Engineer: The surface our nanobody covers is a mostly helical face of a DUF3781 domain-containing protein from Cytophagales, where arginines lie among nonpolar side chains.

The target sequence is MKTIEIIQKEQIRDLKFCKKEVLSDEMAIRRRNFDLMRAQALGNLLKSKVNITFETADEKAYQVNTTVWAVGTEFICLKSDIHIPINSIREVD

The starting nanobody is QVQLVESGGSLVQPGGSLRLSCAASGRTIFTFTMGWFRQAPGKEREFVAAILLFEGTTNYADSAKGRFTLSRDNTKNTVYLQMNSLKPDDTAVYYCAAGSPLTPSRRAEDYDYWGQGTQVTVSS

In silico complex, binder last:
């Protein structure tokens, strides 16, 4: 079981990502896409924060509690022009 | 691109039952809602039912409530419309629709993909 380190969104700028898709199951990928779109809607309408759990290139796991500002094709955008690759995201809660 | 294939349309007597199926295939990673619309000759297409696939929340047209049940099997990317107590007014081509709305939308424009339709005829 990986230890998840809780960080602030500003610390994400210092992390290294790779192009590896961290989910192997197509249903899990589809669920992630749904959760991200819902998080964007909640953030835009209510300023609500969500927990985003993601992996970096060294396979460490991190969690951030923040508002999802936008969901693009390859990246999500958080407040303060911070980006996380969608393929690095394990869970959105 | 998503392909939708309907099946189960038939000729039935009033009061009878039918089960329609719709299977989705292709790039379904942005498909979150599936639903059914119908169109009788000379009429506009109308909403029948929709389901939000990950939550199971449903929305039914008034004409369908109490008689039709929409269910899903996410492992097969398939939705089912069980139609009971069928009436002649239910005669129509039934179209499956799929899209990315985050609610079980009644609006046809919220659906990006459509099947070719399956004919349901009640005692013609």
């Amino acid at each position: 079981m990986k230890t998840i380190e809780i960080i602030q969104k500003e610390q994400i700028r210092d992390l290294k990502f790779c192009k590896k898709e961290v989910l192997s199951d197509e249903m899990a990928i589809r669920r992630r896409n749904f959760d991200l779109m819902r998080a964007q809607a909640l953030g835009n309408l209510l300023k609500s924060k969500v927990n985003i759990t993601f992996e970096t290139a060294d396979e460490k796991a991190y969690q951030v509690n923040t508002t999802v500002w936008a969901v693009g094709t390859e990246f999500i955008c958080l407040k303060s022009d911070i980006h996380i690759p969608i393929n690095s995201i394990r869970e959105v809660d | 691109q998503v392909q939708l294939v309907e099946s189960g349309g038939s000729l039935v007597q009033p009061g009878g039952s039918l089960r329609l199926s719709c299977a989705a295939s292709g790039r379904t990673i942005f498909t979150f809602t599936m639903g059914w619309f119908r169109q009788a000759p000379g009429k506009e297409r109308e909403f029948v039912a929709a389901i939000l696939l990950f939550e199971g929340t449903t929305n039914y047209a008034d004409s369908a409530k109490g008689r039709f049940t929409l269910s899903r099997d996410n492992t097969k990317n398939t939705v089912y419309l069980q139609m009971n107590s069928l009436k002649p007014d239910d005669t129509a081509v039934y179209y499956c629709a799929a899209g990315s709305p985050l609610t079980p939308s009644r609006r046809a424009e919220d659906y990006d993909y459509w099947g070719q339709g399956t004919q349901v005829t009640v005692s013609s």

With each chain numbered sequentially, not by an antibody scheme, how do they meet?

Analyst: The binder's CDR1 lies along the target helix from Ile29 to Met37, CDR2 meets Met27, Arg30, Arg31, Phe34 and Arg38, and CDR3 reaches Phe34 and Met37. The framework also touches Met27 and Arg30. All structures and binding outcomes here are computed, and none is measured.

Engineer: Each round starts from the template, our best design so far. Does aspartate in place of Phe54 in CDR2 make the binder stick better in the prediction?

Analyst: No, predicted binding is far worse. Phe54 rests against the target's Met27, Arg30, Arg31 and Phe34, while the variant has no reliable placement. Aspartate might seem a match for arginines, but their long stems are nonpolar, and this spot probably needs a side chain that covers them and Phe34.

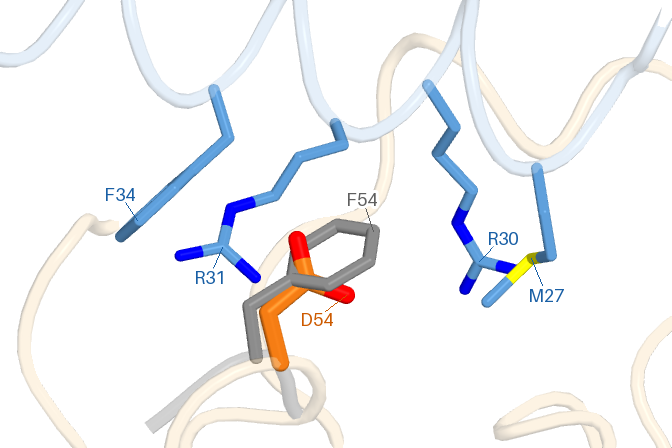
Aspartate in place of Phe54, overlaid on the template's pose near target Met27, Arg30, Arg31 and Phe34, with the old side chain gray, the new one orange and target residues blue. These views use one predicted model apiece and draw its polar contacts as dashes; the discussion ignores those that don't recur across predictions.

Engineer: Does isoleucine in place of Leu52, also in CDR2, help or hurt?

Analyst: It hurts predicted binding badly. Leu52 leans on the target's Phe34, and with isoleucine the complex becomes uncertain. That contact hardly explains so large a loss, though branching nearer the backbone may disturb the loop. The starting design remains the template.

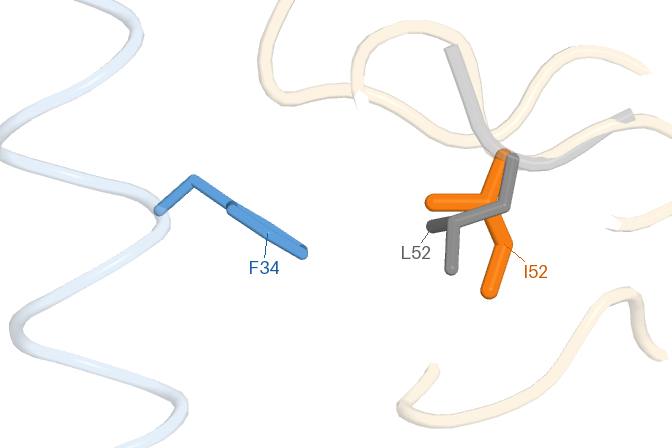
Isoleucine in place of Leu52, overlaid on the template's pose beside target Phe34.

Engineer: With serine in place of Ile29 in CDR1 and leucine in place of Phe54, is the binder predicted to be stronger or weaker than the template?

Analyst: Stronger, by prediction. Ser29 gives up contact with the target's own Ile29 but keeps the backbone hydrogen bond to Asn33. Leu54 leaves target Met27 and still covers Arg30, Arg31 and Phe34. Elsewhere, the binder's Thr28 gains a hydrogen bond to Arg30, its Phe30 reaches Met37, and its Glu55 forms a salt bridge with Arg31. Smaller side chains may let the loops settle better, but neither substitution can be credited alone. Both enter the template.

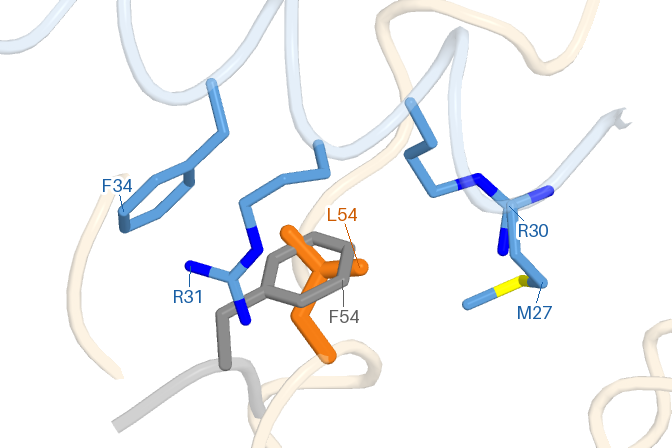
Leucine in place of Phe54, with target Met27, Arg30, Arg31 and Phe34.

Engineer: Does tryptophan in place of Phe30 in CDR1 improve the modelled grip?

Analyst: Yes, it improves predicted binding. Phe30 touches the target's Asn33, Met37 and Val71, and tryptophan keeps these while extending to Ile86. The larger ring probably covers more of this mostly hydrophobic patch, shielding it from water. Trp30 is carried forward.

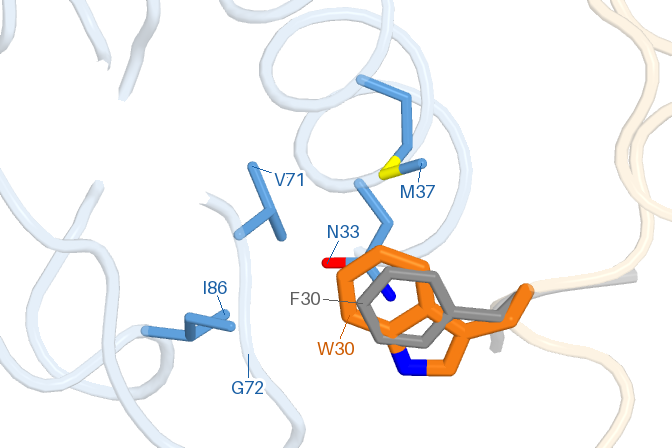
Tryptophan in place of Phe30, with target Asn33, Met37, Val71, Gly72 and Ile86.

Engineer: Is asparagine in place of Thr28 in CDR1 a help or a hindrance?

Analyst: A large hindrance to predicted binding. Thr28 hydrogen-bonds to the target's Glu26 and Arg30, and its backbone also bonds to Arg30. The variant finds no convincing position. Asparagine is polar too, but its amide reaches farther than threonine's hydroxyl, so the geometry probably matters. Thr28 stays.

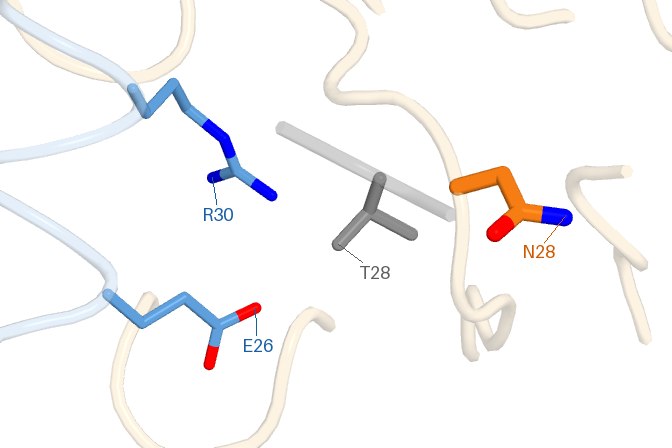
Asparagine in place of Thr28, overlaid on the template's pose near target Glu26 and Arg30.

Engineer: Take isoleucine in place of Phe32 in CDR1, with phenylalanine in place of Leu102 in CDR3. Stronger or weaker?

Analyst: Much weaker, as modelled. Phe32 spans the target's Arg30, Asn33, Phe34 and Met37, whereas isoleucine reaches only Phe34 and Met37. Phe102 meets Phe34, Met37 and Arg38, just as leucine does. The binder also loses the hydrogen bond from Thr28 to Glu26 and the backbone bonds from Thr28 and Thr31 to Arg30. This suggests that CDR1 loosens without its ring at 32, though either substitution could contribute. Neither is kept.

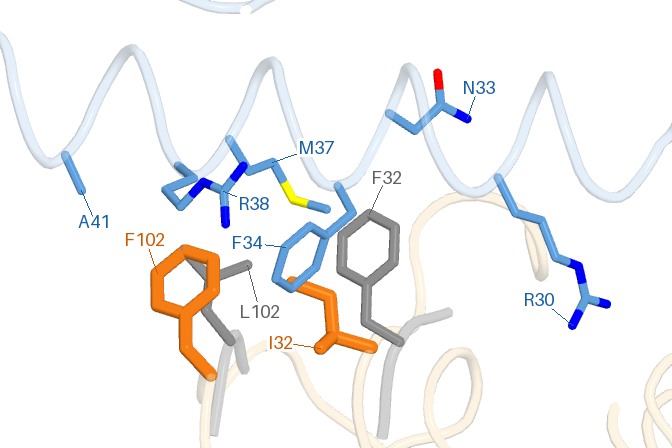
Phenylalanine in place of Leu102 and isoleucine in place of Phe32, with target Arg30, Asn33, Phe34, Met37, Arg38 and Ala41.

Engineer: Does the binder hold on better with threonine in place of Trp30?

Analyst: No, its predicted binding is much worse. Trp30 stretches across the target's Asn33, Met37, Val71 and Ile86, and without it no dependable complex emerges. Threonine is presumably too short and polar for a patch that accepts phenylalanine and favors tryptophan. The template keeps Trp30.

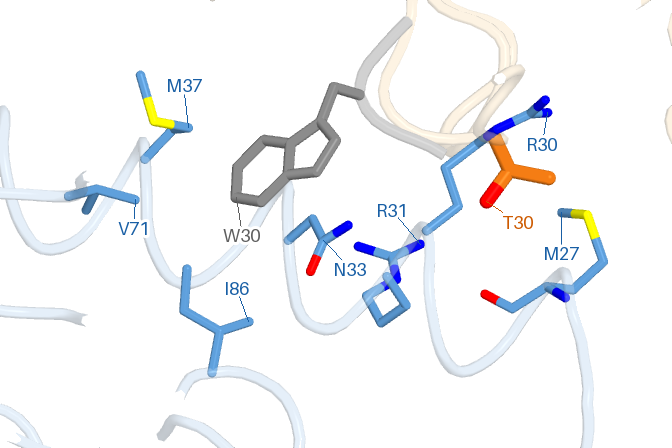
Threonine in place of Trp30, overlaid on the template's pose, with target residues including Asn33, Met37, Val71 and Ile86.

Engineer: Do histidine in place of Ser29 and leucine in place of Glu55 in CDR2 help or hurt?

Analyst: Together they hurt severely in the prediction. Ser29 bonds to the target's Asn33 through side chain and backbone, while Glu55 now only grazes Arg31, Phe34 and Arg38. The variant's placement is unresolved. Histidine may crowd the helix, or leucine may remove a useful negative charge near the arginines. These effects cannot be separated, and both substitutions are dropped.

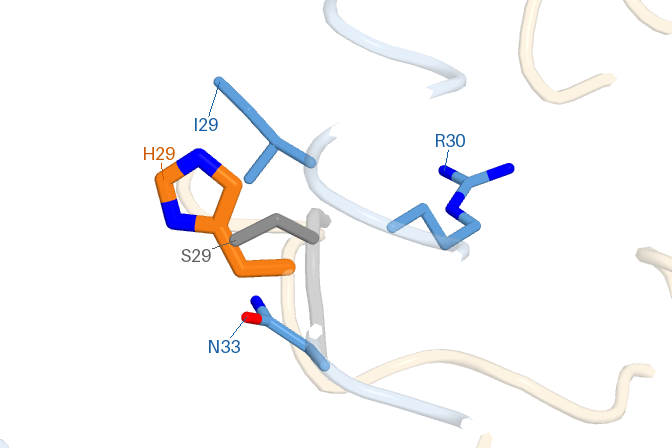
Histidine in place of Ser29, overlaid on the template's pose near target Ile29, Arg30 and Asn33.

Engineer: How does valine in place of Thr33 in CDR1 compare with the template, stronger or weaker?

Analyst: It is predicted to be stronger. Neither residue touches the target consistently, so contacts do not explain the gain. Valine has nearly threonine's shape, with a methyl replacing the hydroxyl, and might better support the loop beside the binder's Phe32. Val33 joins the template.

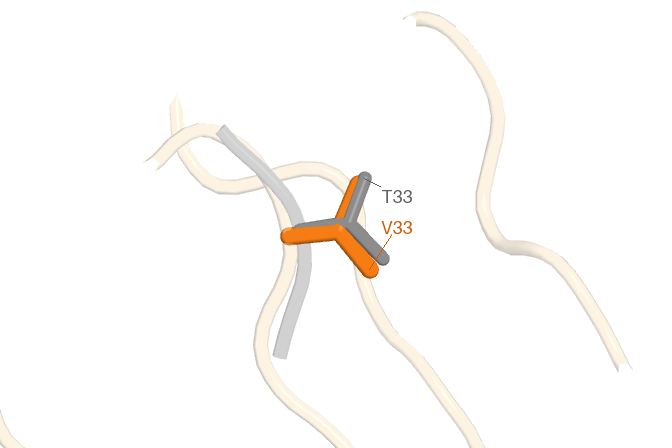
Valine in place of Thr33, with no target residue close enough to draw.

Engineer: Does proline in place of Phe32 make the binder stick better?

Analyst: No, modelled binding falls sharply. The ring that lies over the target's Arg30, Asn33, Phe34 and Met37 is gone, and the binder cannot be placed with confidence. Proline probably lacks the reach, and it also constrains the loop's backbone. Phe32 stays.

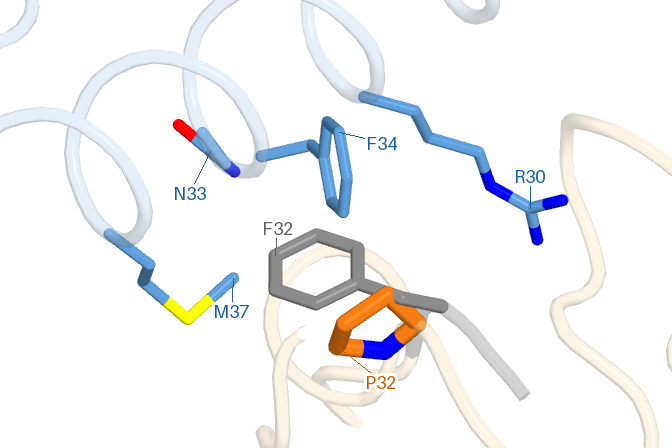
Proline in place of Phe32, with target Arg30, Asn33, Phe34 and Met37.

Engineer: What about lysine in place of Leu52 with isoleucine in place of Leu102: help or harm?

Analyst: Considerable harm to predicted binding. In the template, Leu52 just brushes the target's Phe34, and Leu102 sits against Phe34, Met37 and Arg38. The variant has no trustworthy pose. Lysine brings positive charge toward an arginine-rich face, and isoleucine may fit differently, but the cause could be either. Both leucines remain.

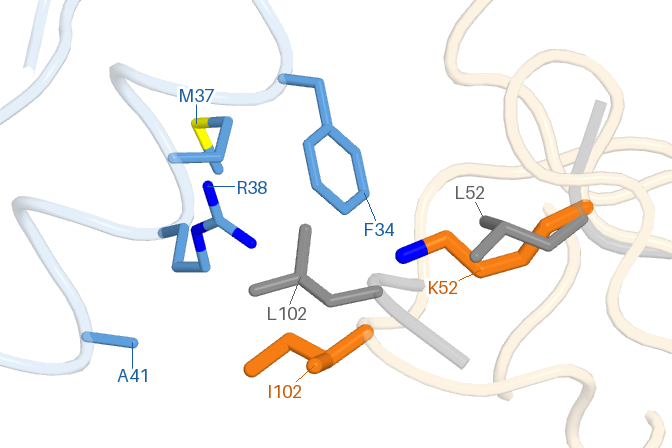
Isoleucine in place of Leu102 and lysine in place of Leu52, overlaid on the template's pose near target Phe34, Met37, Arg38 and Ala41.

Engineer: Is the variant with leucine in place of Phe32 stronger or weaker than the template?

Analyst: Far weaker, by prediction. Leucine retains the target's Arg30 and Phe34 but loses Asn33 and Met37, and the binder's Thr28 loses a hydrogen bond to Arg30. Taken with the isoleucine and proline rounds, this suggests that being nonpolar is not enough here, and that the broad, flat ring is what spans the helix. The template is unchanged.

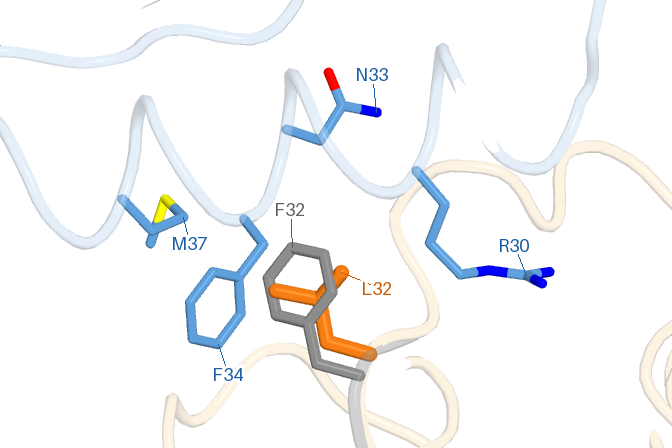
Leucine in place of Phe32, with target Arg30, Asn33, Phe34 and Met37.

Engineer: Do isoleucine in place of Thr31 in CDR1 and glutamate in place of Asp110 in CDR3 improve binding?

Analyst: No, predicted binding stays roughly where it is. Position 31 bonds to the target's Arg30 through its backbone, which isoleucine does equally, and neither acid at 110 has a lasting target contact. That probably explains the tolerance. Neither substitution is adopted.

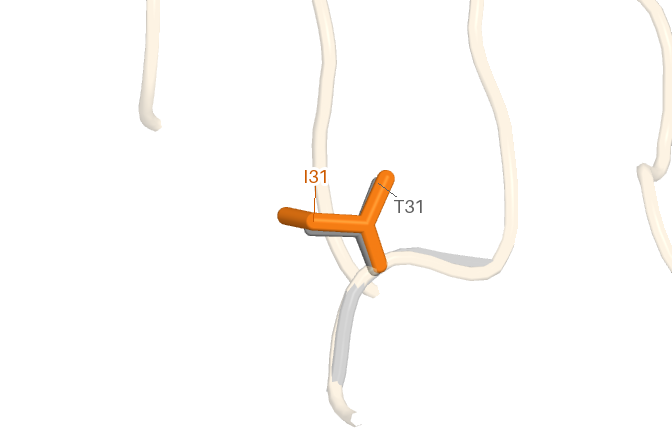
Isoleucine in place of Thr31, with no target residue near enough to show.

Engineer: Do leucine in place of Thr28 and phenylalanine in place of Leu53 in CDR2 help or hurt?

Analyst: They hurt predicted binding greatly. Thr28 holds the target's Arg30 through backbone and side chain, while Leu53 scarcely meets it. The variant settles into no clear arrangement. Losing the hydroxyl is a plausible cause, in line with the asparagine round, but the added bulk at 53 could matter too. Both are left behind.

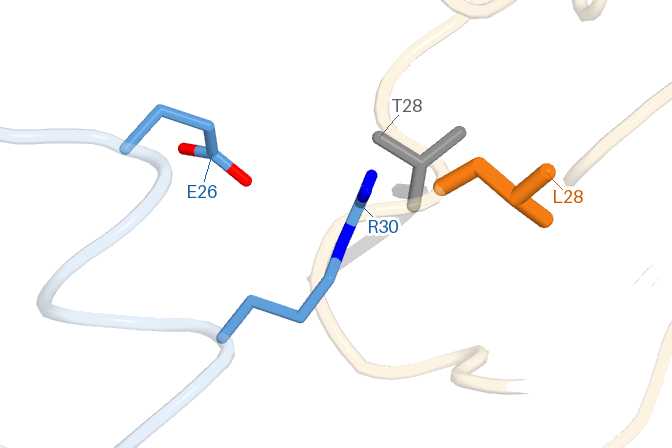
Leucine in place of Thr28, overlaid on the template's pose near target Glu26 and Arg30.

Engineer: Is glutamate in place of Asp110, on its own, stronger or weaker?

Analyst: Neither, it is predicted to be about on par with the template. The side chain grows longer, keeps its charge and still makes no steady contact with the target. Asp110 stays.

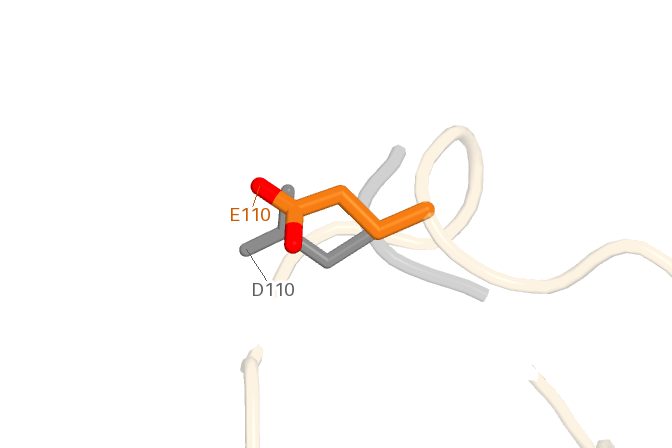
Glutamate in place of Asp110, with no target residue within drawing range.

Engineer: Does the binder stick better with arginine in place of Thr28 and lysine in place of Leu54?

Analyst: No, computed binding is far worse. The template has Thr28 bonded to the target's Arg30, and Leu54 against Arg30, Arg31 and Phe34, whereas the variant's position is indeterminate. Both substitutions put positive charge beside arginines, so repulsion is plausible, as is simply losing the hydroxyl or the nonpolar cover. Neither can be blamed alone, and neither is kept.

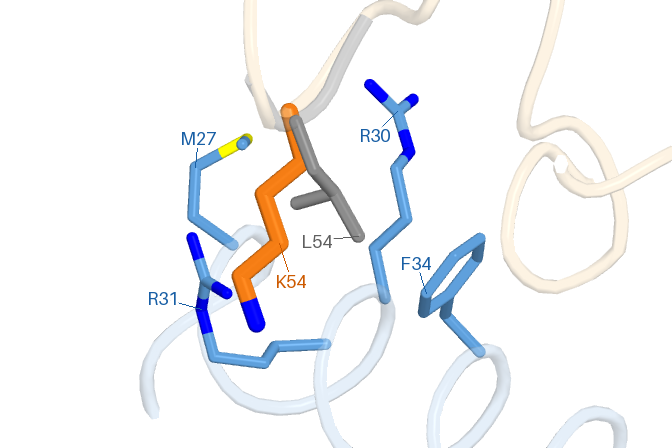
Lysine in place of Leu54, overlaid on the template's pose near target Met27, Arg30, Arg31 and Phe34.

Engineer: Which design is best overall?

Analyst: The one with serine in place of Ile29, tryptophan in place of Phe30, valine in place of Thr33 and leucine in place of Phe54. It is predicted to bind far better than the starting nanobody, with a confidently modelled interface.

Its sequence is QVQLVESGGSLVQPGGSLRLSCAASGRTSWTFVMGWFRQAPGKEREFVAAILLLEGTTNYADSAKGRFTLSRDNTKNTVYLQMNSLKPDDTAVYYCAAGSPLTPSRRAEDYDYWGQGTQVTVSS

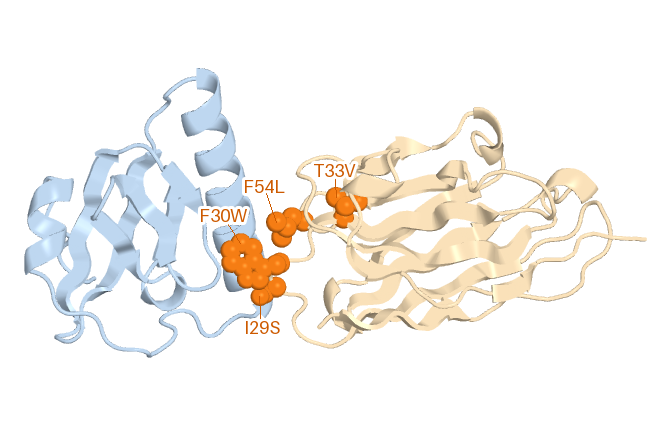
The whole final complex, with the target pale blue, the binder pale orange and side chains that differ from the start as orange spheres.

Engineer: What does this target want from a binder?

Analyst: The predictions favor aromatic rings in CDR1: tryptophan at 30, reaching the target's Met37, Val71 and Ile86, and phenylalanine at 32, spanning Arg30 to Met37. Around them, the binder's Thr28, Thr31 backbone and framework Asn77 hydrogen-bond to target Arg30, and its Ser29 backbone bonds to Asn33. Nonpolar leucines at binder positions 54 and 102 cover target Phe34 and the neighboring arginines. Valine at 33 is favored without a direct contact, while binder positions 31 and 110 tolerate the substitutions tried.

The predictions argue against shrinking either ring, replacing Thr28, or putting charge at 54, even a charge that seems to complement the arginines. They also favor leaving Leu52 alone, where even its isomer is costly.